# A nanobody against peptidyl-tRNA hydrolase

This site on the peptidyl-tRNA hydrolase of Methanococcus maripaludis poses a mixed chemical problem. An exposed strand offers backbone hydrogen bonds, while the helices beside it interleave hydrophobic, polar and charged side chains. A binder has to pair with the strand and suit its varied surroundings at the same time.

Target sequence: MYEQAIVIRNDLKMGKGKMAAQACHASIQAFLHAQKISSSAVSGWMNEGQKKVVLKVNSEKELLEIFKNVNIEGLPCSLIRDAGRTQVEPGSLTAVGIGPEKEEKISKVTKDLKLL

Starting nanobody: EVQLVESGGGLVQPGGSLRLSCAASGRIDRIIYQAWYRQAPGKGRELVAGIYSDGYINYADSVKGRFTISRDNAKNTLYLQMNSLRPEDTAVYYCVAIIWDEDGSPGDAFDSIIYWGQGTLVTVSS

Predicted starting complex, target first:
């Protein structure tokens, strides 16, 4: 069984539309990375219906730790930051995409996270 | 685009040392994170050591105290000094850079992009 995990900064209190857009960025960039590394995992995931699990963390530190652990496991990943186009300063880190990959590999880095 | 070229791999006896180099070129002004990963035969890839753009460094527990990551900003080169090498350190070592793609996304976000080098083989054997 294959899945993609998307980890969202719940503490930022993003509006629903922004949160959905950030999740889409994370999903697509992780998918594009996976295509370059393992076409078989991507094909398996696509054939099984593209299962996604959306999870949350409550701080930038937690999000970065997930990103680090994903890299430790060698999994496809993405990191997303709010662009803040009209802001004076760059926006916050918002999301991490993980996979697609086998559920048991994803689980190693996500097992302690709660559903959004 | 970013190009990463590793060098310094080879055959070494247990207890020996090697120094790996990774020269980076292209759009390197937006680096978030640079790292060395390794992949032993039949195993997954694992982080060996990484350095963030703010200077924070992390090591895998298995190499802590034996390996040292460093960077020469003038040469845009990442290094891995490997001491007290063991047979379990045998792997292909990859240079990795994660950068911000600031050419924009339609959804008011900046995405990270991961670049991998082609790898350099380290064999620790008597």

All structures and effects on binding described here are computed predictions, not measurements. Each round mutates the incumbent, the best design so far. Residues are numbered sequentially along each chain, not by an antibody scheme, and mutations are always in the binder.

## Round 1: Y52->W, D108->K, I114->Q

In CDR2, Y52 rests against target K68. In CDR3, D108 makes a backbone hydrogen bond with target A83, and I114 touches target H33. The triple mutant underperforms in silico and is dropped. It has no reliable modelled pose, so contacts cannot show which mutation is responsible.

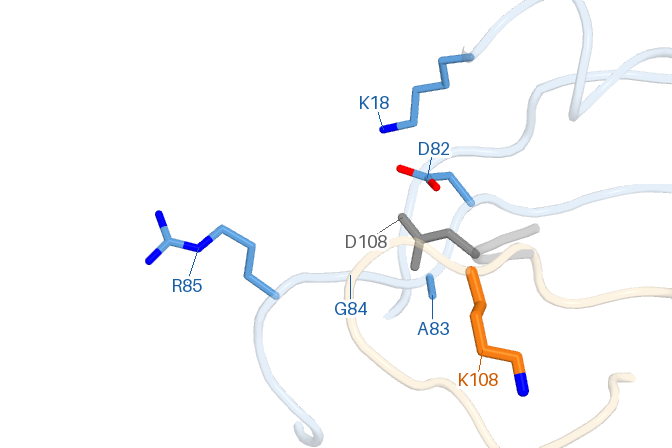
D108->K, with the old side chain in gray, the new one in orange, and target K18, D82, A83, G84 and R85 in blue. Here and below, any dashes link polar atoms that lie close in one sampled model; the description keeps to bonds found in a majority of the models.

## Round 2: N58->Y, G107->L, A109->Q

N58 in CDR2 and G107 in CDR3 have no lasting target contact, while A109 sits against target H25. Predicted affinity is far lower, and the starting design stays. The binder's placement becomes uncertain. All three mutations add bulk, so crowding or a distorted loop is possible.

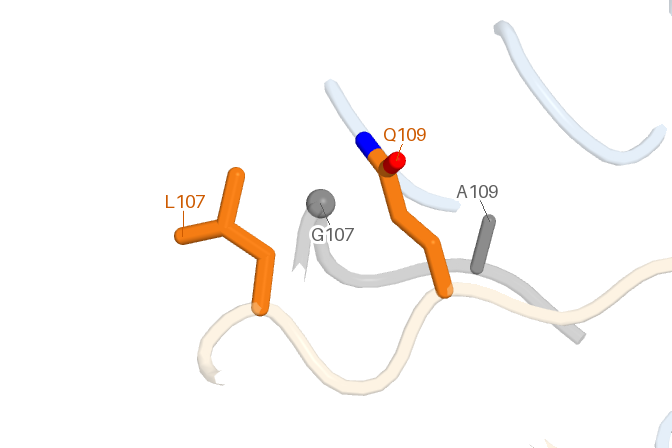
A109->Q and G107->L, with the old binder laid onto the new pose and no target residue near enough to draw.

## Round 3: D108->N, D111->H, I114->L

D111 in CDR3 hydrogen-bonds to target H25 and Q29 and lies against target I80. D108 pairs with the backbone of target A83, and I114 meets target H33. Computed binding goes down, so none of the mutations is kept. No dependable pose emerges to explain the loss.

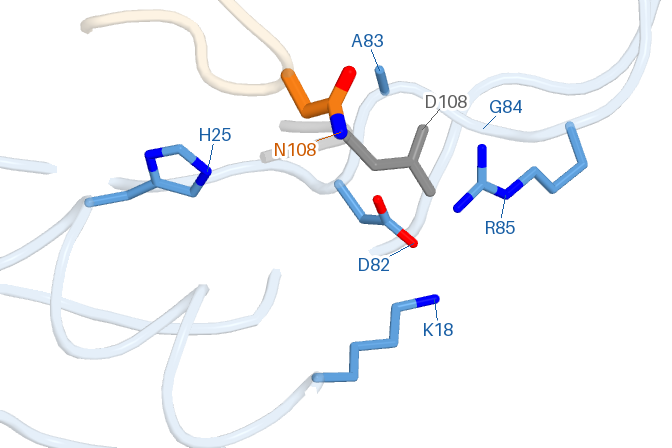
D108->N near target K18, H25, D82, A83 and R85.

## Round 4: G107->L, F110->V

G107 has no steady partner. F110 pairs its backbone with target R81 and leans on target R81 and A83. This variant underperforms heavily in silico and is discarded. Its pose is unresolved. Both large losses so far share G107->L, hinting that the loop needs a small or flexible residue there, but that mutation is not isolated.

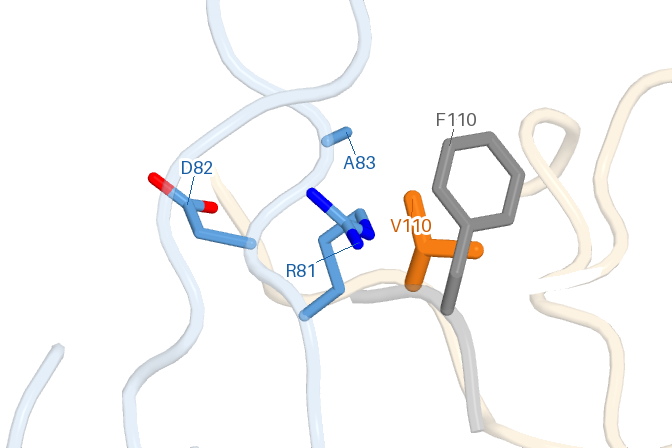
F110->V beside target R81, D82 and A83.

## Round 5: D111->V

The D111 carboxylate hydrogen-bonds to target H25 and Q29, in a spot where their helix meets target I80 on the strand. With valine, predicted affinity is far higher, and the mutant becomes the incumbent.

V111 gives up those hydrogen bonds and nestles against target H25, Q29 and I80. Burying a carboxylate means stripping away its water, a cost the bonds probably fail to repay. A nonpolar side chain can cover the same surface without that penalty.

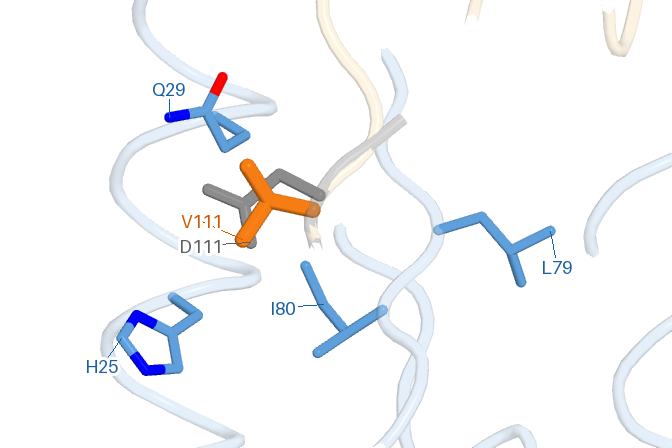
D111->V among target H25, Q29, L79 and I80.

## Round 6: Y52->W, D108->Y, S112->F

In the new incumbent, Y52 touches target F67 and hydrogen-bonds to target N71 and the backbone of target K68. D108 bonds to target Q22, H25 and A83. S112 holds the backbone of target L79 through both its own backbone and its hydroxyl.

Computed binding goes down sharply, and the incumbent stands. No trustworthy pose remains. Phenylalanine cannot replace the serine's hydroxyl bond and may obstruct strand pairing, though either other mutation could contribute.

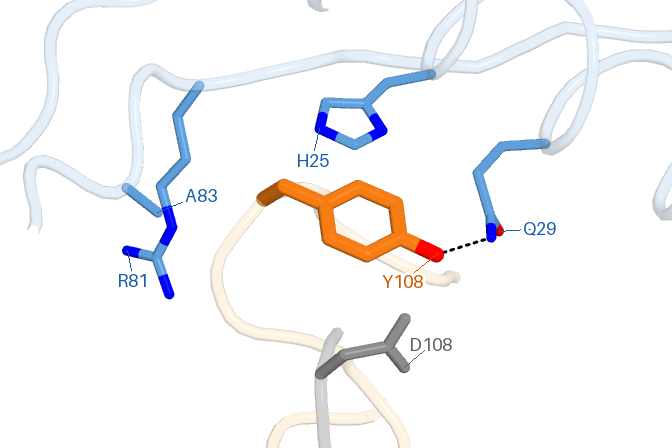
D108->Y, with the old binder laid onto the new pose, near target H25, Q29, R81 and A83.

## Round 7: N58->I

N58 now lies against target I72. With isoleucine, predicted affinity is about the same, so asparagine stays. I58 reaches target N71 as well as I72, but the wider contact apparently brings no net benefit.

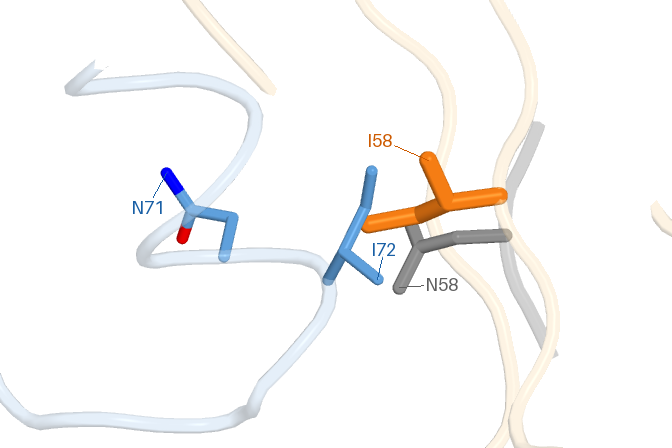
N58->I beside target N71 and I72.

## Round 8: Y52->F, F110->L

Y52 contacts target F67, K68 and N71, hydrogen-bonding to N71 and the K68 backbone. F110 covers target R81 and A83. The double mutant outperforms the incumbent by a wide margin in silico and replaces it.

F52 lacks the hydrogen bonds and settles against target K68, N71 and I72. L110 keeps its backbone bond and packing with target R81. Elsewhere, binder E102 loses a salt bridge to target R81, and binder D108 loses its bond to target Q22. A plain ring may suit the helix better, or leucine may fit the strand better; the credit cannot be divided.

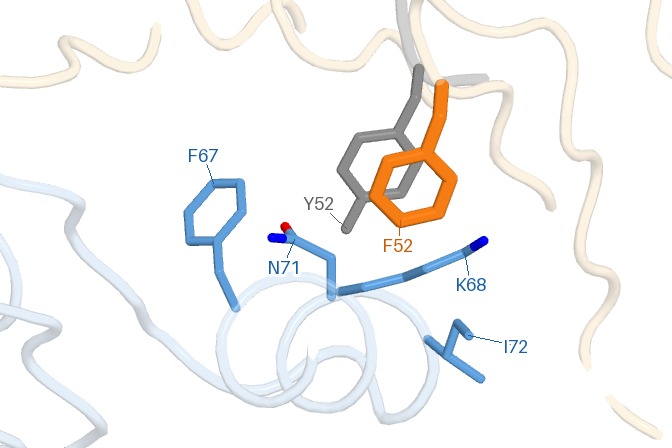
Y52->F against target F67, K68, N71 and I72.

## Round 9: I98->Q, D108->K, A109->T

Within CDR3, I98 touches target F67, while D108 and A109 both touch target H25. D108 also hydrogen-bonds to that histidine and to target A83. Computed binding goes up slightly, and all three mutations are carried forward.

Q98 hydrogen-bonds to target N71, and T109 to target Q22 while still touching target H25. K108 keeps only the backbone bond to target A83. Binder V111 gains contact with target H25 as binder P106 loses it. The new polar bonds may account for the small gain.

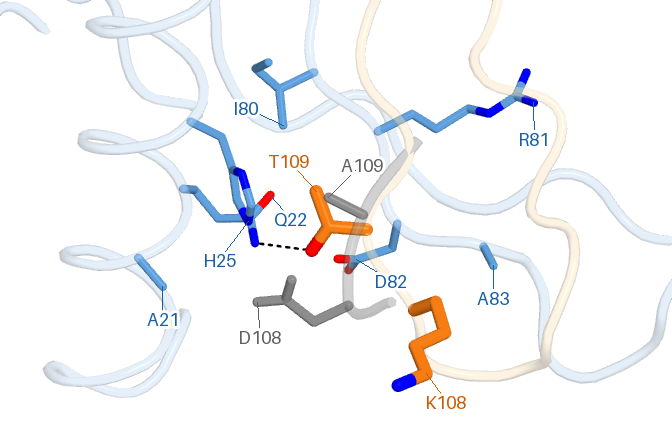
A109->T and D108->K near target Q22, H25, I80, R81 and A83.

## Round 10: N58->F

N58 still rests on target I72. Predicted affinity is lower with phenylalanine, which is not kept. F58 touches target N71 and I72, as isoleucine does, but its neighbours rearrange. Binder F52 trades target I72 for F67, binder Y33 replaces Q98 in bonding to target N71, and framework R45 loses its bond to target K36. The rigid ring may nudge the binder out of register.

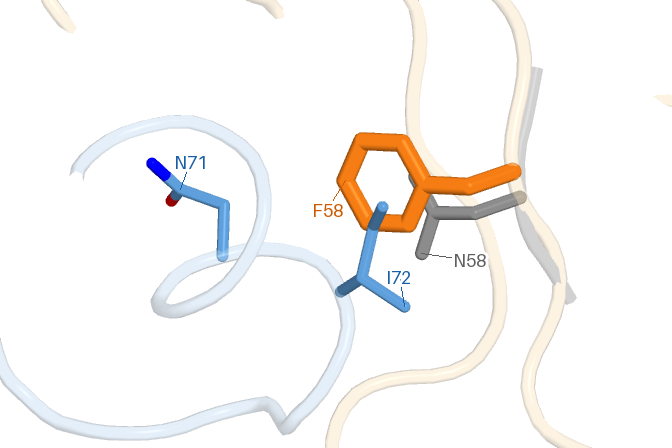
N58->F beside target N71 and I72.

## Round 11: D54->Y, I113->Q

D54 in CDR2 forms a salt bridge with target K68, and I113 in CDR3 only grazes target Q29. Computed binding hardly moves, so the incumbent remains. Y54 and Q113 merely brush those same partners, and binder K108 and T109 lose their hydrogen bonds to the target. Binder Y56 gains contact with target K68, perhaps offsetting these losses and the missing salt bridge.

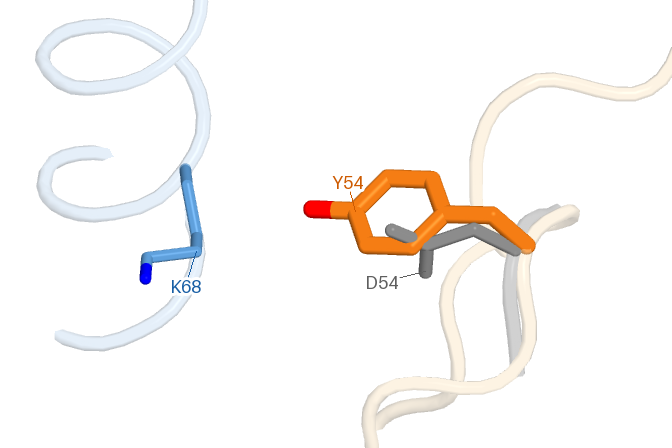
D54->Y near target K68.

## Round 12: V111->F

V111 sits between target H25, Q29 and I80. The phenylalanine variant performs about as well in silico, and valine is retained. F111 touches the same residues, although the binder's D54 salt bridge and its W100 contact with target I80 disappear. Nonpolar character seems to matter more here than exact size.

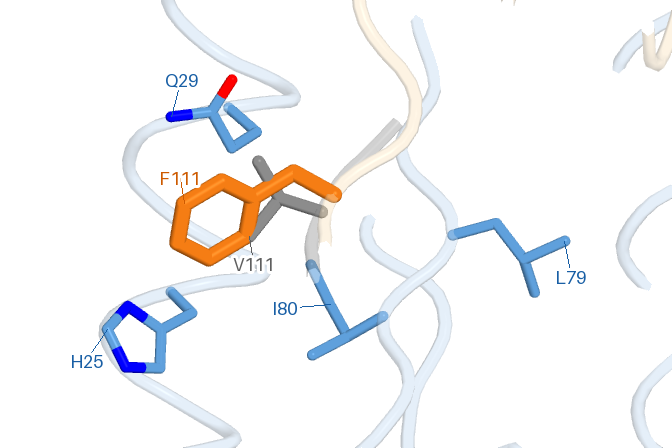
V111->F among target H25, Q29, L79 and I80.

## Round 13: T109->Y

T109 hydrogen-bonds to target Q22 and touches target H25. The mutant slightly underperforms in silico and is set aside. Y109 bonds to target H25 instead of Q22, while binder V111 loses target H25 and binder W100 loses target I80. The ring probably crowds its neighbours, and a restored salt bridge from binder E102 to target R81 does not appear to compensate.

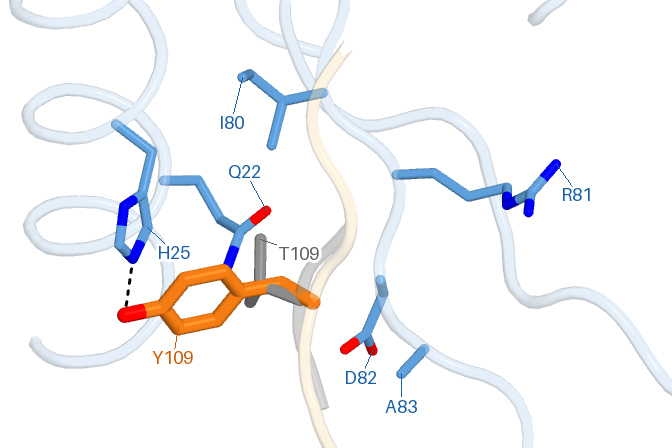
T109->Y near target Q22, H25, I80 and R81.

## Round 14: I114->H

I114, near the end of CDR3, lies against target H33. Predicted affinity is slightly higher with histidine, making this the incumbent. H114 keeps that contact and also reaches target C77, so its flat ring may better span the space between helix and strand. Meanwhile, binder Q98 exchanges its bond to target N71 for contact with target F67, and framework L47 leaves target I72.

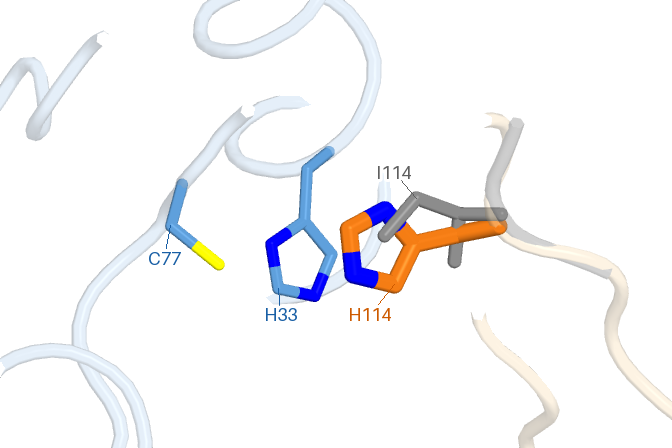
I114->H beside target H33 and C77.

## Round 15: Y56->D, N58->F, G107->S

Y56 in CDR2 lies across target K68 and I72, N58 touches target I72, and G107 has no regular partner. Computed binding goes down, leaving the incumbent in place. D56 forms a salt bridge with target K68 but does not cover target I72. F58 meets target N71 and I72, and S107 just skims target D82. Lost tyrosine packing and the ring at position 58 are both plausible causes.

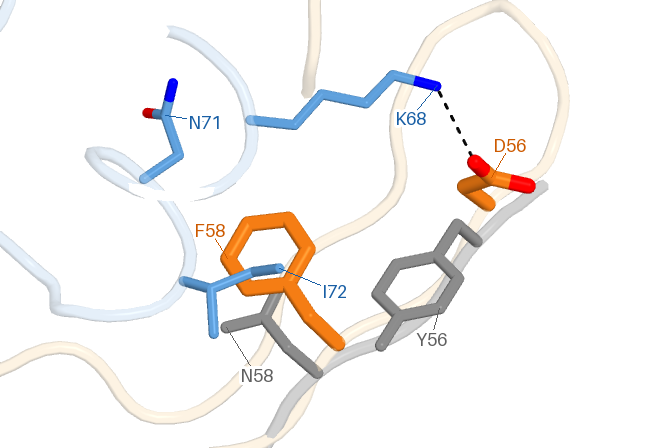
N58->F and Y56->D near target K68, N71 and I72.

## Round 16: Y56->D, N58->F

The same CDR2 pair is mutated with G107 intact, again starting from Y56 on target K68 and I72, and N58 on target I72. This variant also underperforms in silico and is dropped. D56 and F58 repeat their contacts from round 15, so the loss does not require G107->S. Since N58->F is unfavorable alone, the effect of Y56->D remains unclear, but its salt bridge does not rescue the pair.

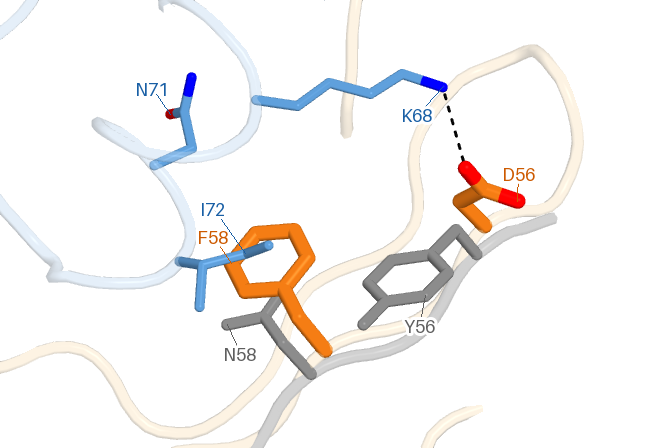
Y56->D and N58->F with target K68, N71 and I72.

## Round 17: Y33->A, Q98->E, I113->V

Y33 in CDR1 touches target N71, Q98 rests on target F67, and I113 scarcely reaches target Q29. Predicted affinity is essentially unchanged, and the mutations are not adopted. A33 has no steady contact, while E98 and V113 keep their predecessors' partners. Binder K108 and T109 lose hydrogen bonds, possibly balanced by new framework packing of L47 on target I72 and W116 on target H33.

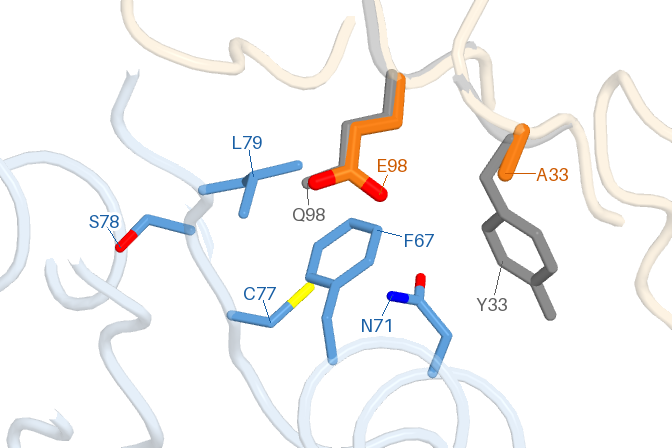
Q98->E and Y33->A near target F67, N71, C77, S78 and L79.

## Round 18: K108->N, H114->Y

K108 pairs with the backbone of target A83, and H114 touches target H33 and C77. Computed binding stays about level, so the incumbent holds. N108 keeps the backbone bond, which needs no particular side chain. Y114 keeps both contacts and, along with binder Q98, gains a hydrogen bond to target N71. These bonds may do little more than replace bonds to water.

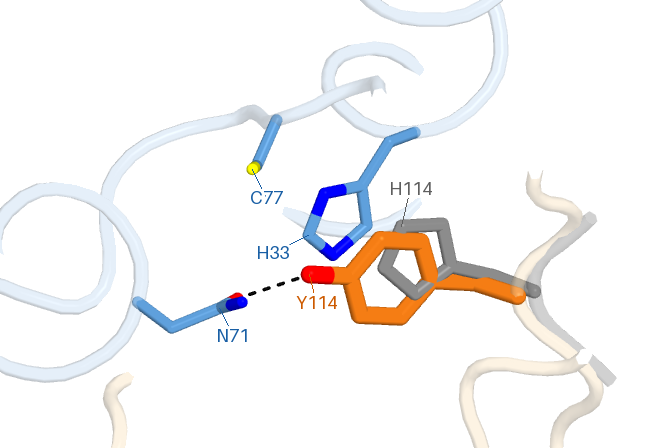
H114->Y beside target H33, N71 and C77.

## The final design: Y52->F, I98->Q, D108->K, A109->T, F110->L, D111->V, I114->H

The best design is the incumbent from round 14, which also carries the mutations of rounds 5, 8 and 9. Its predicted affinity is far higher than that of the starting nanobody, and its interface is modelled with confidence.

Final sequence: EVQLVESGGGLVQPGGSLRLSCAASGRIDRIIYQAWYRQAPGKGRELVAGIFSDGYINYADSVKGRFTISRDNAKNTLYLQMNSLRPEDTAVYYCVAQIWDEDGSPGKTLVSIHYWGQGTLVTVSS

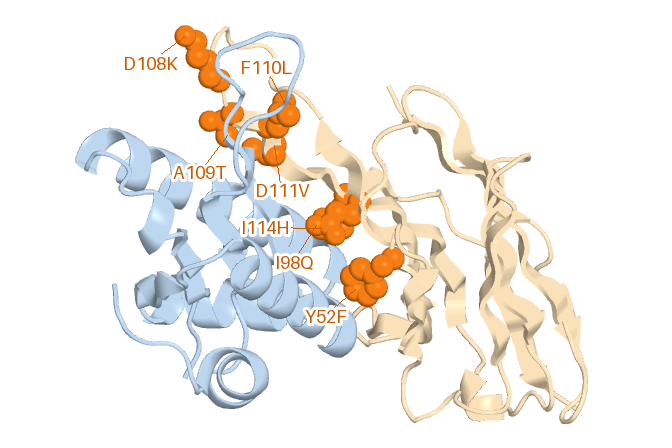
The whole final complex, with the target in pale blue, the binder in pale orange and the side chains that differ from the start as orange spheres.

## What this target wants from a binder

The predictions favor a CDR3 that pairs with the target's strand and adjoining loop, with the backbones of binder positions 108, 110 and 112 bonding to target A83, R81 and L79. The hydroxyl of binder S112 reinforces that pairing, and binder W100 covers target L79, I80, R81 and L93. The clearest preference is for a nonpolar side chain at binder position 111, where valine and phenylalanine serve about equally.

On the helix bearing target K68, N71 and I72, the favored design places binder F52, Y56 and a modestly sized residue at 58. The evidence for F52 is shared with L110. Smaller predicted gains come from histidine at 114 and from Q98, K108 and T109 together. Framework Y37, R45 and W116 engage the patch at target K36 and I37, though no round tests them.

The predictions disfavor aspartate at binder position 111, phenylalanine at 58 and, mildly, tyrosine at 109. Tryptophan at 52, leucine at 107 and phenylalanine at 112 are suspect, but appear only in combinations. Overall, computed binding favors intact backbone pairing and well-fitted nonpolar contact over simply adding side-chain hydrogen bonds, salt bridges or bulk.